# Nanobody mutations against a DUF1841 family protein

The target is a DUF1841 family protein from Pseudomonadota.

Target sequence: MNKYNPLKATEPEEWLACDESERMALINRFHLDSCADVPEGAENMHATVHLIVENQLAEGFESVSAAISKLVFQGMDRHEAIHAVGAVLSEEMFELYRGSNAQWDQNKYDKRLDKLSAMRWRKGKW

Starting nanobody, numbered sequentially along the chain: DVQLQESGGGLVQAGGSLRLSCAASGSVDSITIMGWWRQAPGKEREFVARILDGVNTNLADSVKGRFTISIDSAENTLALQMNRLKPEDTAVYYCFAFANTQYWGQGTQVTVSS

Here is the predicted structure of the unmutated complex.
């Protein structure tokens, strides 16, 4: 894989065949080339969340693929759909970090992804 | 997938110290959180310490001031320095990581004798 384009679906076998450090480099190159407006000091975490969502898709996480397909069907481009899933992921991940006895709750993540829609994302009610 | 291997457990007298290690391998670039949980016989697994993005640490109140968590990102090795150990710290200690999902190690026994 020579170039990463989040607007197009990746082939799972091709993505997973890349070494993970190479996947990260491809994502960072995309952000650099597109002049992405990423908050200063958050570039690595932003790229890491992007990596995790693409990894979940390639590894066959049904809740993630269903959410991306739904958002794209509702008129979002794939890159924005990845950001919407990534926002949910980030919130659940930080709850895991901040909670005094929290563990990762896959059912909650899946339910939040099921609730995503283009309308809810646009309204900020995701 | 992420694989986690703990080491450093053992038997120690109260007041003593131990250092636990957890080596991570596999899909390590996507790891955002690592940490330690423990489980004593007949009790639920409980949080001990965790580190976000290799920098930001959070420790359970029961171990603050006694335990320190750190990570060697070059070797993807998590450490737990346990000082002034008490019999109440006796448990199986589990390494934890979050990447595409959560992953757990097999656990290492820590036994603190009075």
């Amino acid at each position: 894989m020579n170039k990463y384009n989040p607007l197009k679906a990746t082939e799972p076998e091709e993505w997973l065949a890349c070494d993970e450090s190479e996947r990260m480099a491809l994502i960072n190159r995309f952000h650099l080339d597109s002049c992405a407006d990423v908050p200063e000091g958050a570039e690595n975490m932003h790229a890491t969340v992007h990596l995790i969502v693409e990894n979940q898709l390639a590894e066959g996480f049904e809740s993630v693929s269903a959410a991306i397909s739904k958002l794209v069907f509702q008129g979002m481009d794939r890159h924005e759909a990845i950001h919407a899933v990534g926002a949910v992921l980030s919130e659940e991940m930080f709850e895991l970090y901040r909670g005094s006895n929290a563990q990762w709750d896959q059912n909650k993540y899946d339910k939040r992804l099921d609730k995503l829609s283009a309308m809810r994302w646009r309204k900020g009610k995701w | 997938d992420v694989q986690l291997q703990e080491s450093g457990g053992g038997l120690v007298q109260a007041g003593g110290s131990l250092r636990l290690s957890c080596a991570a391998s596999g899909s390590v670039d996507s790891i955002t959180i690592m940490g330690w949980w423990r489980q004593a016989p007949g009790k639920e697994r409980e949080f001990v310490a965790r580190i976000l993005d290799g920098v930001n640490t959070n420790l359970a109140d029961s171990v603050k001031g006694r335990f320190t968590i750190s990570i060697d990102s070059a070797e993807n090795t998590l450490a737990l320095q346990m000082n002034r150990l008490k019999p109440e710290d006796t448990a199986v200690y589990y390494c934890f990581a979050f990447a595409n999902t959560q992953y757990w190690g097999q656990g290492t026994q820590v036994t603190v004798s009075s």

All structures and binding effects described here are computational predictions, not measurements.

## CDR2 and its neighbours

The first candidate combines Ser27Asn and Arg50Tyr. Binder Ser27 grazes target Glu20, while Arg50 lies against target Tyr97 and hydrogen-bonds to the backbone of Leu96, Tyr97 and Gly99. The model says the pair greatly weakens the interface relative to the starting design, which serves as the reference. No reliable binding mode emerges. A rigid ring may fit poorly against this stretch of target backbone.

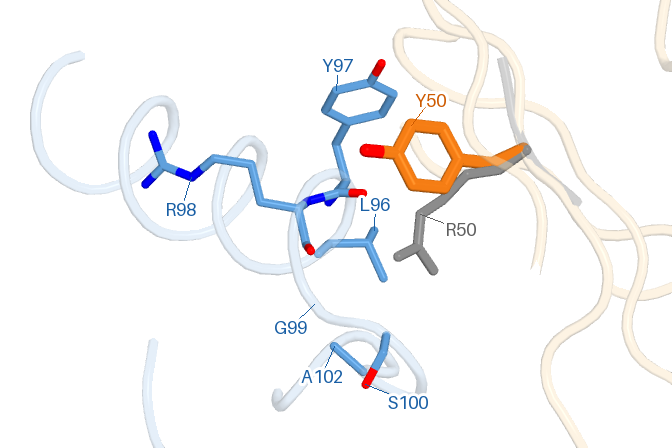
Arg50Tyr overlaid on the reference pose near target Leu96, Tyr97 and Gly99, with the old side chain gray, the new one orange and target residues blue. Here and below, any dashes link polar atoms that lie close in one sampled model; the discussion ignores those that don't recur across predictions.

Arg50Tyr next appears with Asp53Phe, which replaces a residue resting on target Met45. The predicted effect is much lower affinity, again without a dependable pose. Tyrosine at binder position 50 is the shared suspect, although it is never tested alone.

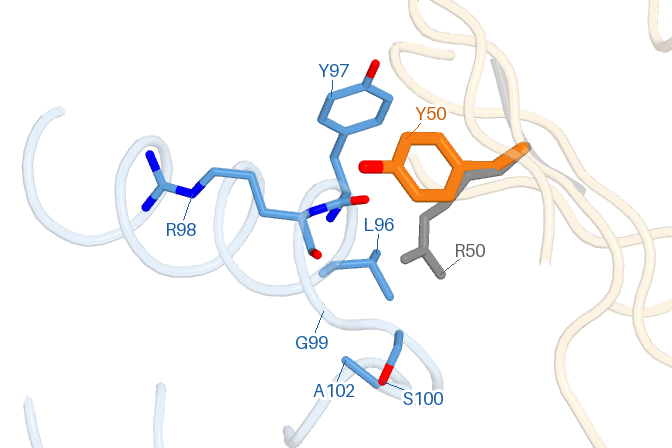
Arg50Tyr overlaid on the reference pose beside target Leu96 through Ser100.

Asn56Asp, Thr57Gln and Phe98Gln follow. Binder Asn56 and Thr57 only brush target Tyr97, whereas Phe98 in CDR3 sits among target Leu89, Met93, Leu96 and Trp104. These mutations are predicted to render the binder far less potent than the reference. The complex cannot be placed reliably, plausibly because a polar amide is a poor substitute for a ring in such hydrophobic surroundings.

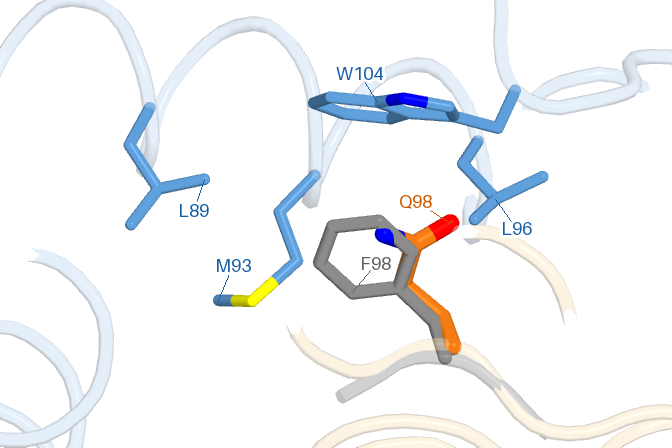
Phe98Gln overlaid on the reference pose among target Leu89, Met93, Leu96 and Trp104.

## CDR1 and the surface around target Glu20

The next candidate carries Asp29Phe and Asn58Asp. Binder Asp29 contacts target Ser21 and the like-charged Glu20, and Asn58 touches target Tyr97 and bonds to its backbone. The variant's predicted affinity is roughly maintained, and the reference is kept. Phe29 removes the charge repulsion but gives up a hydrogen bond to the target Ser21 backbone. Asp58 loses its bond too, while binder Gln102 gains one to the target Trp104 backbone. These gains and losses may cancel.

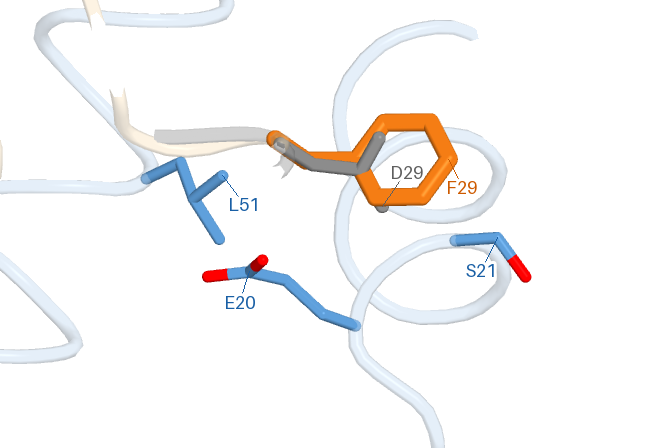
Asp29Phe beside target Glu20, Ser21 and Leu51.

Ser30Arg, Arg50Asn and Asn100Thr are introduced together. Binder Ser30 hydrogen-bonds to target Glu20, Arg50 holds the target backbone around Tyr97, and Asn100 bonds to target Gln56 and Glu59. Predicted affinity stands above that of the reference, and all three mutations are carried forward.

Arg30 forms a salt bridge with target Glu20 and reaches Leu51. Thr100 preserves both hydrogen bonds and adds packing against target Asn55, Gln56, Glu59 and Phe61. The small Asn50 retains contact with target Tyr97 and its backbone, so arginine is dispensable there. Binder Asp29 now pairs with target Arg23, though it lies near the acidic Glu59. Better charge matching and closer packing probably contribute, but no single mutation can be credited.

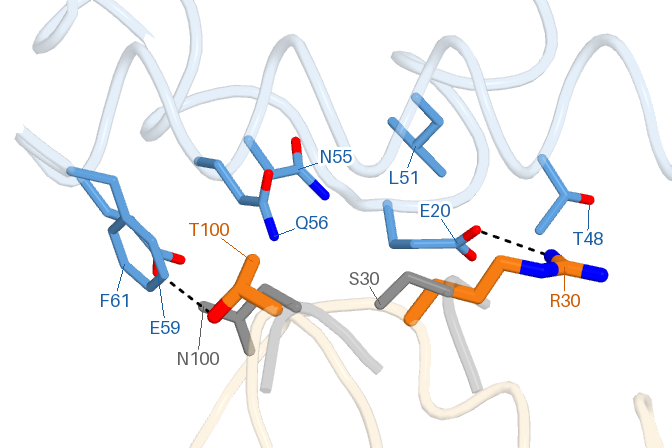
Asn100Thr and Ser30Arg with target Glu20, Leu51, Asn55, Gln56, Glu59 and Phe61.

Arg30Ser, Thr32Val and Gln102Leu then alter the binder's salt bridge to target Glu20, its contact with Met93 and its hydrogen bond to the Trp104 backbone, respectively. Compared with the reference, they produce much looser predicted binding, with no trustworthy pose. Serine cannot form the salt bridge and a leucine side chain cannot hydrogen-bond, so the combined loss of polar anchors may be responsible.

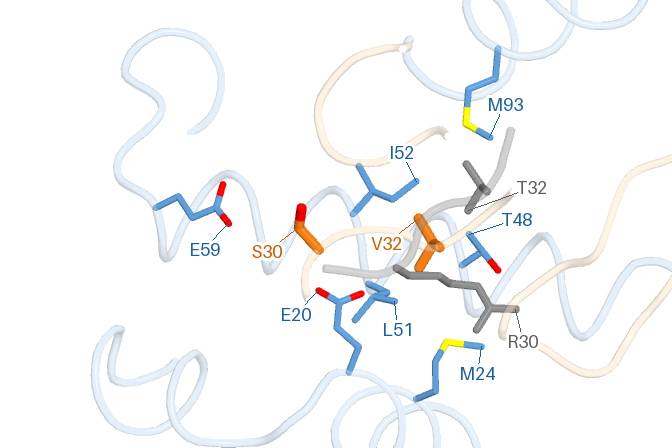
Thr32Val and Arg30Ser near target Glu20, Thr48, Leu51, Ile52 and Met93.

Thr32Ile is paired with Asp53Thr. Binder Thr32 touches target Met93, and Asp53 now hydrogen-bonds to target Asn44. The model says this pair weakens the interface severely and finds no convincing arrangement. Isoleucine may be too large for its site, or threonine may fail to reach target Asn44.

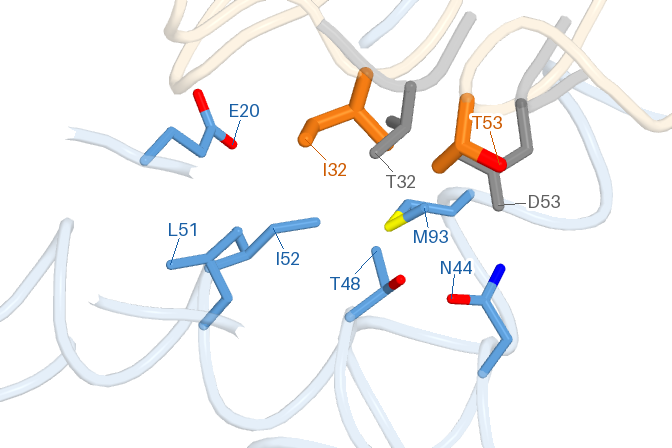
Thr32Ile and Asp53Thr near target Asn44, Thr48, Ile52 and Met93.

## The patch around target Met93

Phe98Tyr adds a hydroxyl to the binder ring that contacts target Leu89, Met93, Leu96 and Trp104. In the prediction, it lowers affinity sharply and leaves no credible pose. With no other mutation involved, this suggests that the pocket lacks either room or a polar partner for the hydroxyl.

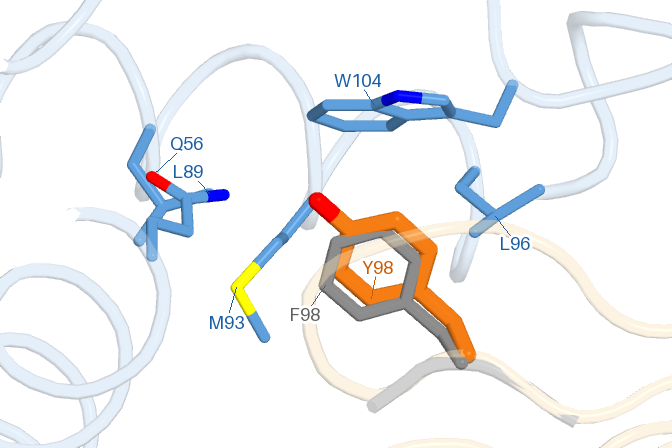
Phe98Tyr overlaid on the reference pose with target Gln56, Leu89, Met93, Leu96 and Trp104.

Ile33Glu and Gln102Phe come next. Binder Ile33 rests on target Leu96 and Tyr97, and Gln102 lies along target Trp104, bonding to its backbone. The pair is expected to make the binder far less potent than the reference, and its placement is uncertain. Burying a carboxylate against nonpolar residues is probably costly, and phenylalanine cannot supply glutamine's side-chain hydrogen bonds.

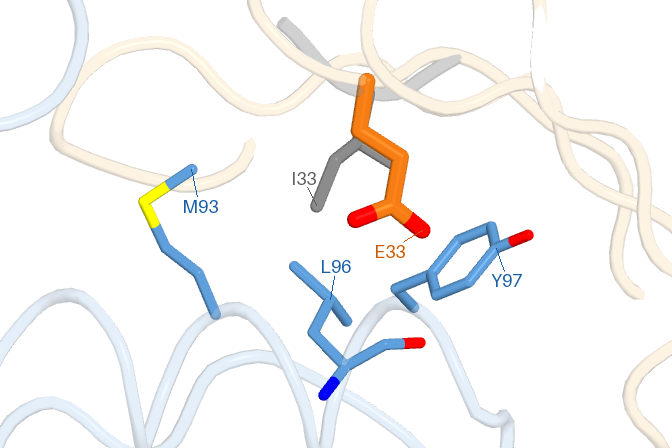
Ile33Glu overlaid on the reference pose beside target Met93, Leu96 and Tyr97.

Thr32Val alone exchanges a hydroxyl for a methyl group on the binder residue touching target Met93. The variant's predicted affinity increases, and it becomes the reference. Val32 contacts target Thr48 and Ile52 as well as Met93, and binder Arg30 gains contact with target Met24. The site appears to prefer a nonpolar group of threonine's size. The earlier loss with this same mutation therefore probably arose from its partners, Arg30Ser and Gln102Leu.

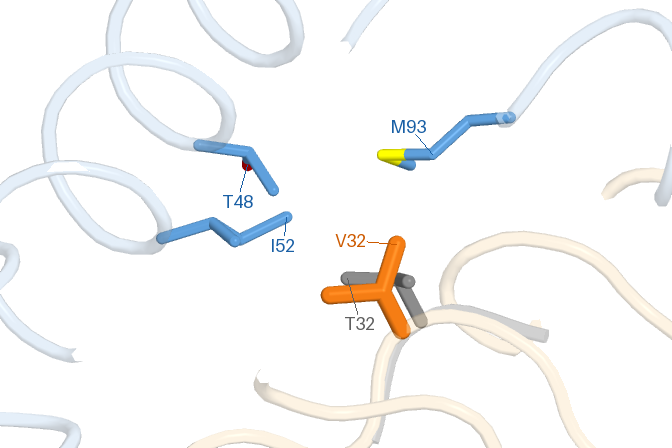
Thr32Val among target Thr48, Ile52 and Met93.

## The CDR1 edge and the flanking loops

Val28Leu is combined with Phe96Met. Binder Val28 touches target Asp19 and shares a backbone hydrogen bond with Glu20, while Phe96 rests on target Leu96. Computed affinity stands above that of the reference, and both mutations are retained. Leu28 keeps valine's contacts and extends to target Ala17, and Met96 still meets target Leu96. Leucine's longer reach may help, although the flexible methionine could also fit better.

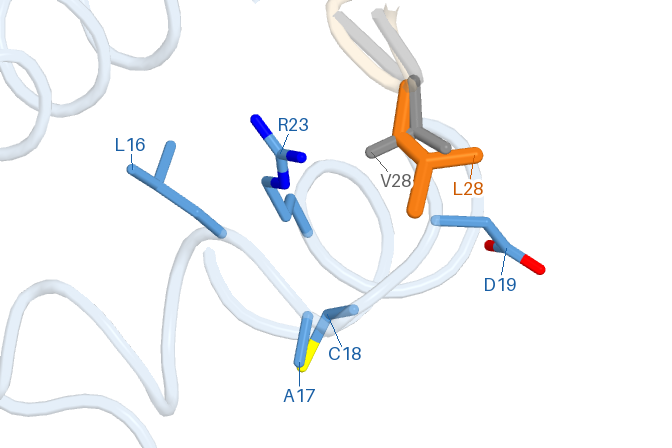
Val28Leu beside target Leu16 through Asp19 and Arg23.

Asp29Gly and Met96Asn replace the binder's salt-bridge partner for target Arg23 and a residue resting on target Leu96. Relative to the reference, they produce far looser modelled binding. Gly29 only skims target Glu20, and Asn96 leaves target Leu96 for a faint contact with Ala102. Binder Leu28 also loses its hold on target Asp19 and Glu20. Glycine may loosen CDR1 while asparagine removes useful hydrophobic contact.

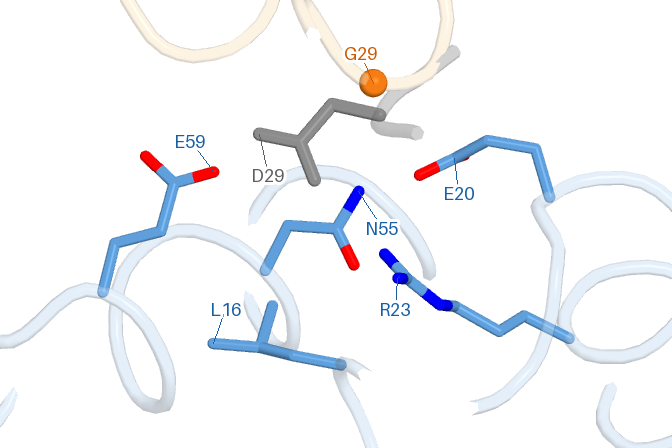
Asp29Gly near target Leu16, Glu20, Arg23, Asn55 and Glu59.

The following candidate carries Asp29Phe, Arg30Leu and Thr101Asp. Binder Asp29 and Arg30 form salt bridges with target Arg23 and Glu20, while Thr101 touches target Phe61 and hydrogen-bonds to Trp104 and Gln106. The model says the combination weakens the interface. Phe29 spreads over target Leu16, Arg23, Asn55 and Glu59, but both salt bridges disappear. Leu30 contacts only target Glu20, and Asp101 makes little contact with threonine's former partners. The new packing apparently does not repay these losses.

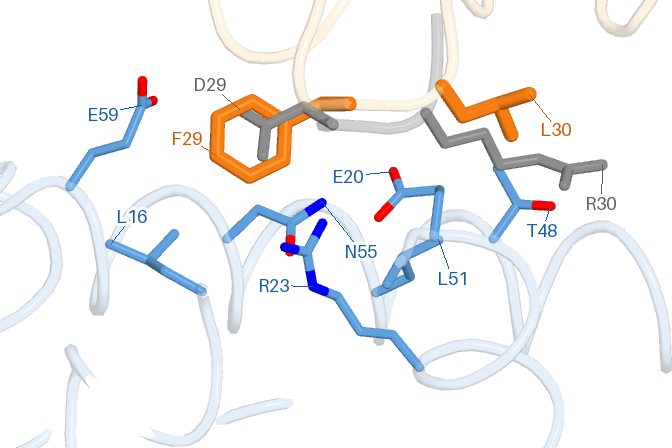
Asp29Phe and Arg30Leu near target Leu16, Glu20, Arg23, Leu51, Asn55 and Glu59.

Arg30Leu is also tested with Leu52Ser and Asp53Glu. Binder Arg30 spans target Glu20, Met24 and Leu51, Leu52 contacts target Met45 and Tyr97, and Asp53 bonds to target Asn44. The predicted effect is lower affinity. Glu53 keeps its bond and adds one to target Tyr97, but Ser52 no longer reaches target Met45. Leu30 loses target Met24 and the Glu20 salt bridge, and binder Asp29 parts from target Arg23. Both Arg30Leu candidates thus point to the value of the CDR1 charge pairs, without isolating it.

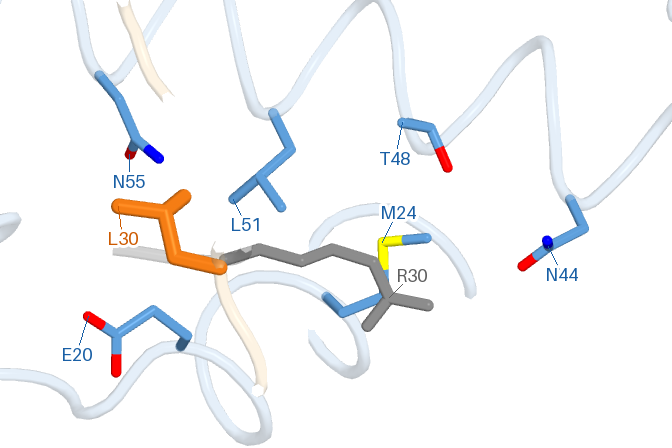
Arg30Leu near target Glu20, Met24, Thr48 and Leu51.

Arg30Lys and Phe98Pro change the binder's cation at target Glu20 and its ring in the Leu89, Met93, Leu96 and Trp104 pocket. They are predicted to render it much less potent than the reference, with no well-supported pose. Lysine preserves the charge, so proline is the likelier cause, as it would underfill the pocket and constrain the CDR3 backbone.

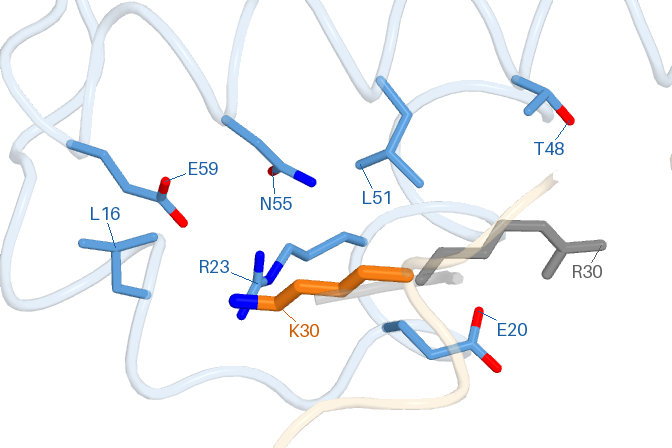
Arg30Lys overlaid on the reference pose near target Glu20, Arg23 and Leu51.

Leu52Ile is paired with Thr100Ala. Binder Leu52 touches target Met45 and Tyr97, while Thr100 contacts target Asn55, Gln56, Glu59 and Phe61. The variant's predicted affinity decreases greatly. The new isoleucine loses target Met45, and Ala100 keeps its backbone bond to target Gln56 but loses the Glu59 hydrogen bond and the Asn55 contact. Binder Leu28 also releases target Asp19 and Glu20, suggesting that the disturbance spreads to CDR1.

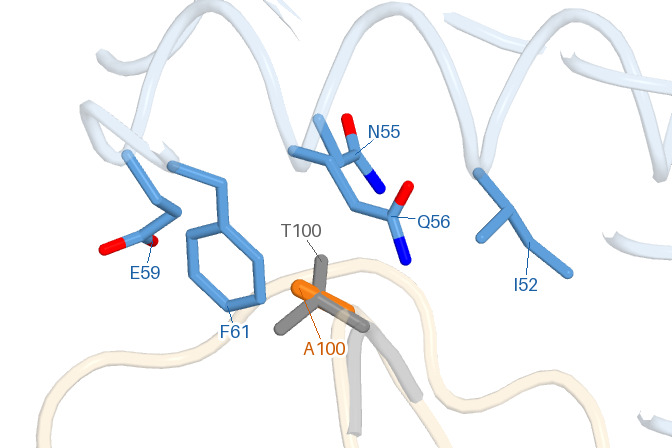
Thr100Ala near target Ile52, Asn55, Gln56, Glu59 and Phe61.

## The complete interface

The best design carries Val28Leu, Ser30Arg, Thr32Val, Arg50Asn, Phe96Met and Asn100Thr. It is predicted to bind far better than the starting nanobody, and its interface is modelled with confidence.

Final sequence: DVQLQESGGGLVQAGGSLRLSCAASGSLDRIVIMGWWRQAPGKEREFVANILDGVNTNLADSVKGRFTISIDSAENTLALQMNRLKPEDTAVYYCMAFATTQYWGQGTQVTVSS

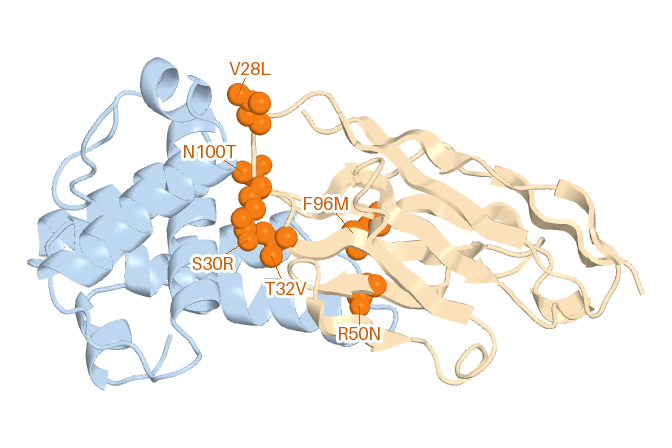
The final complex, with the target pale blue, the binder pale orange and side chains that differ from the start shown as orange spheres.

The predictions favor a closely fitted nonpolar centre. Binder position 98 calls for phenylalanine against target Leu89, Met93, Leu96 and Trp104, and position 32 for valine against target Thr48, Ile52 and Met93. These are the two preferences isolated by single mutations. Binder Ile33, Leu52 and Met96 extend the hydrophobic cover over target Met45, Leu96 and Tyr97, and Leu28 reaches target Ala17 at the edge.

Around this centre, the predictions favor matched charges and compact hydrogen-bonding side chains. Binder Arg30 and Asp29 pair with target Glu20 and Arg23. Binder Asn50 meets the target Tyr97 backbone, Asp53 meets target Asn44, Thr100 meets target Glu59, and Thr101 and Gln102 meet target Trp104.

The predictions argue most directly against tyrosine at binder position 98. On evidence from combined mutations, they also disfavor glutamine or proline there, tyrosine at 50, polar or charged residues at 33 and 96, and the removal of the CDR1 salt bridges or the hydrogen-bonding side chains at 100 to 102.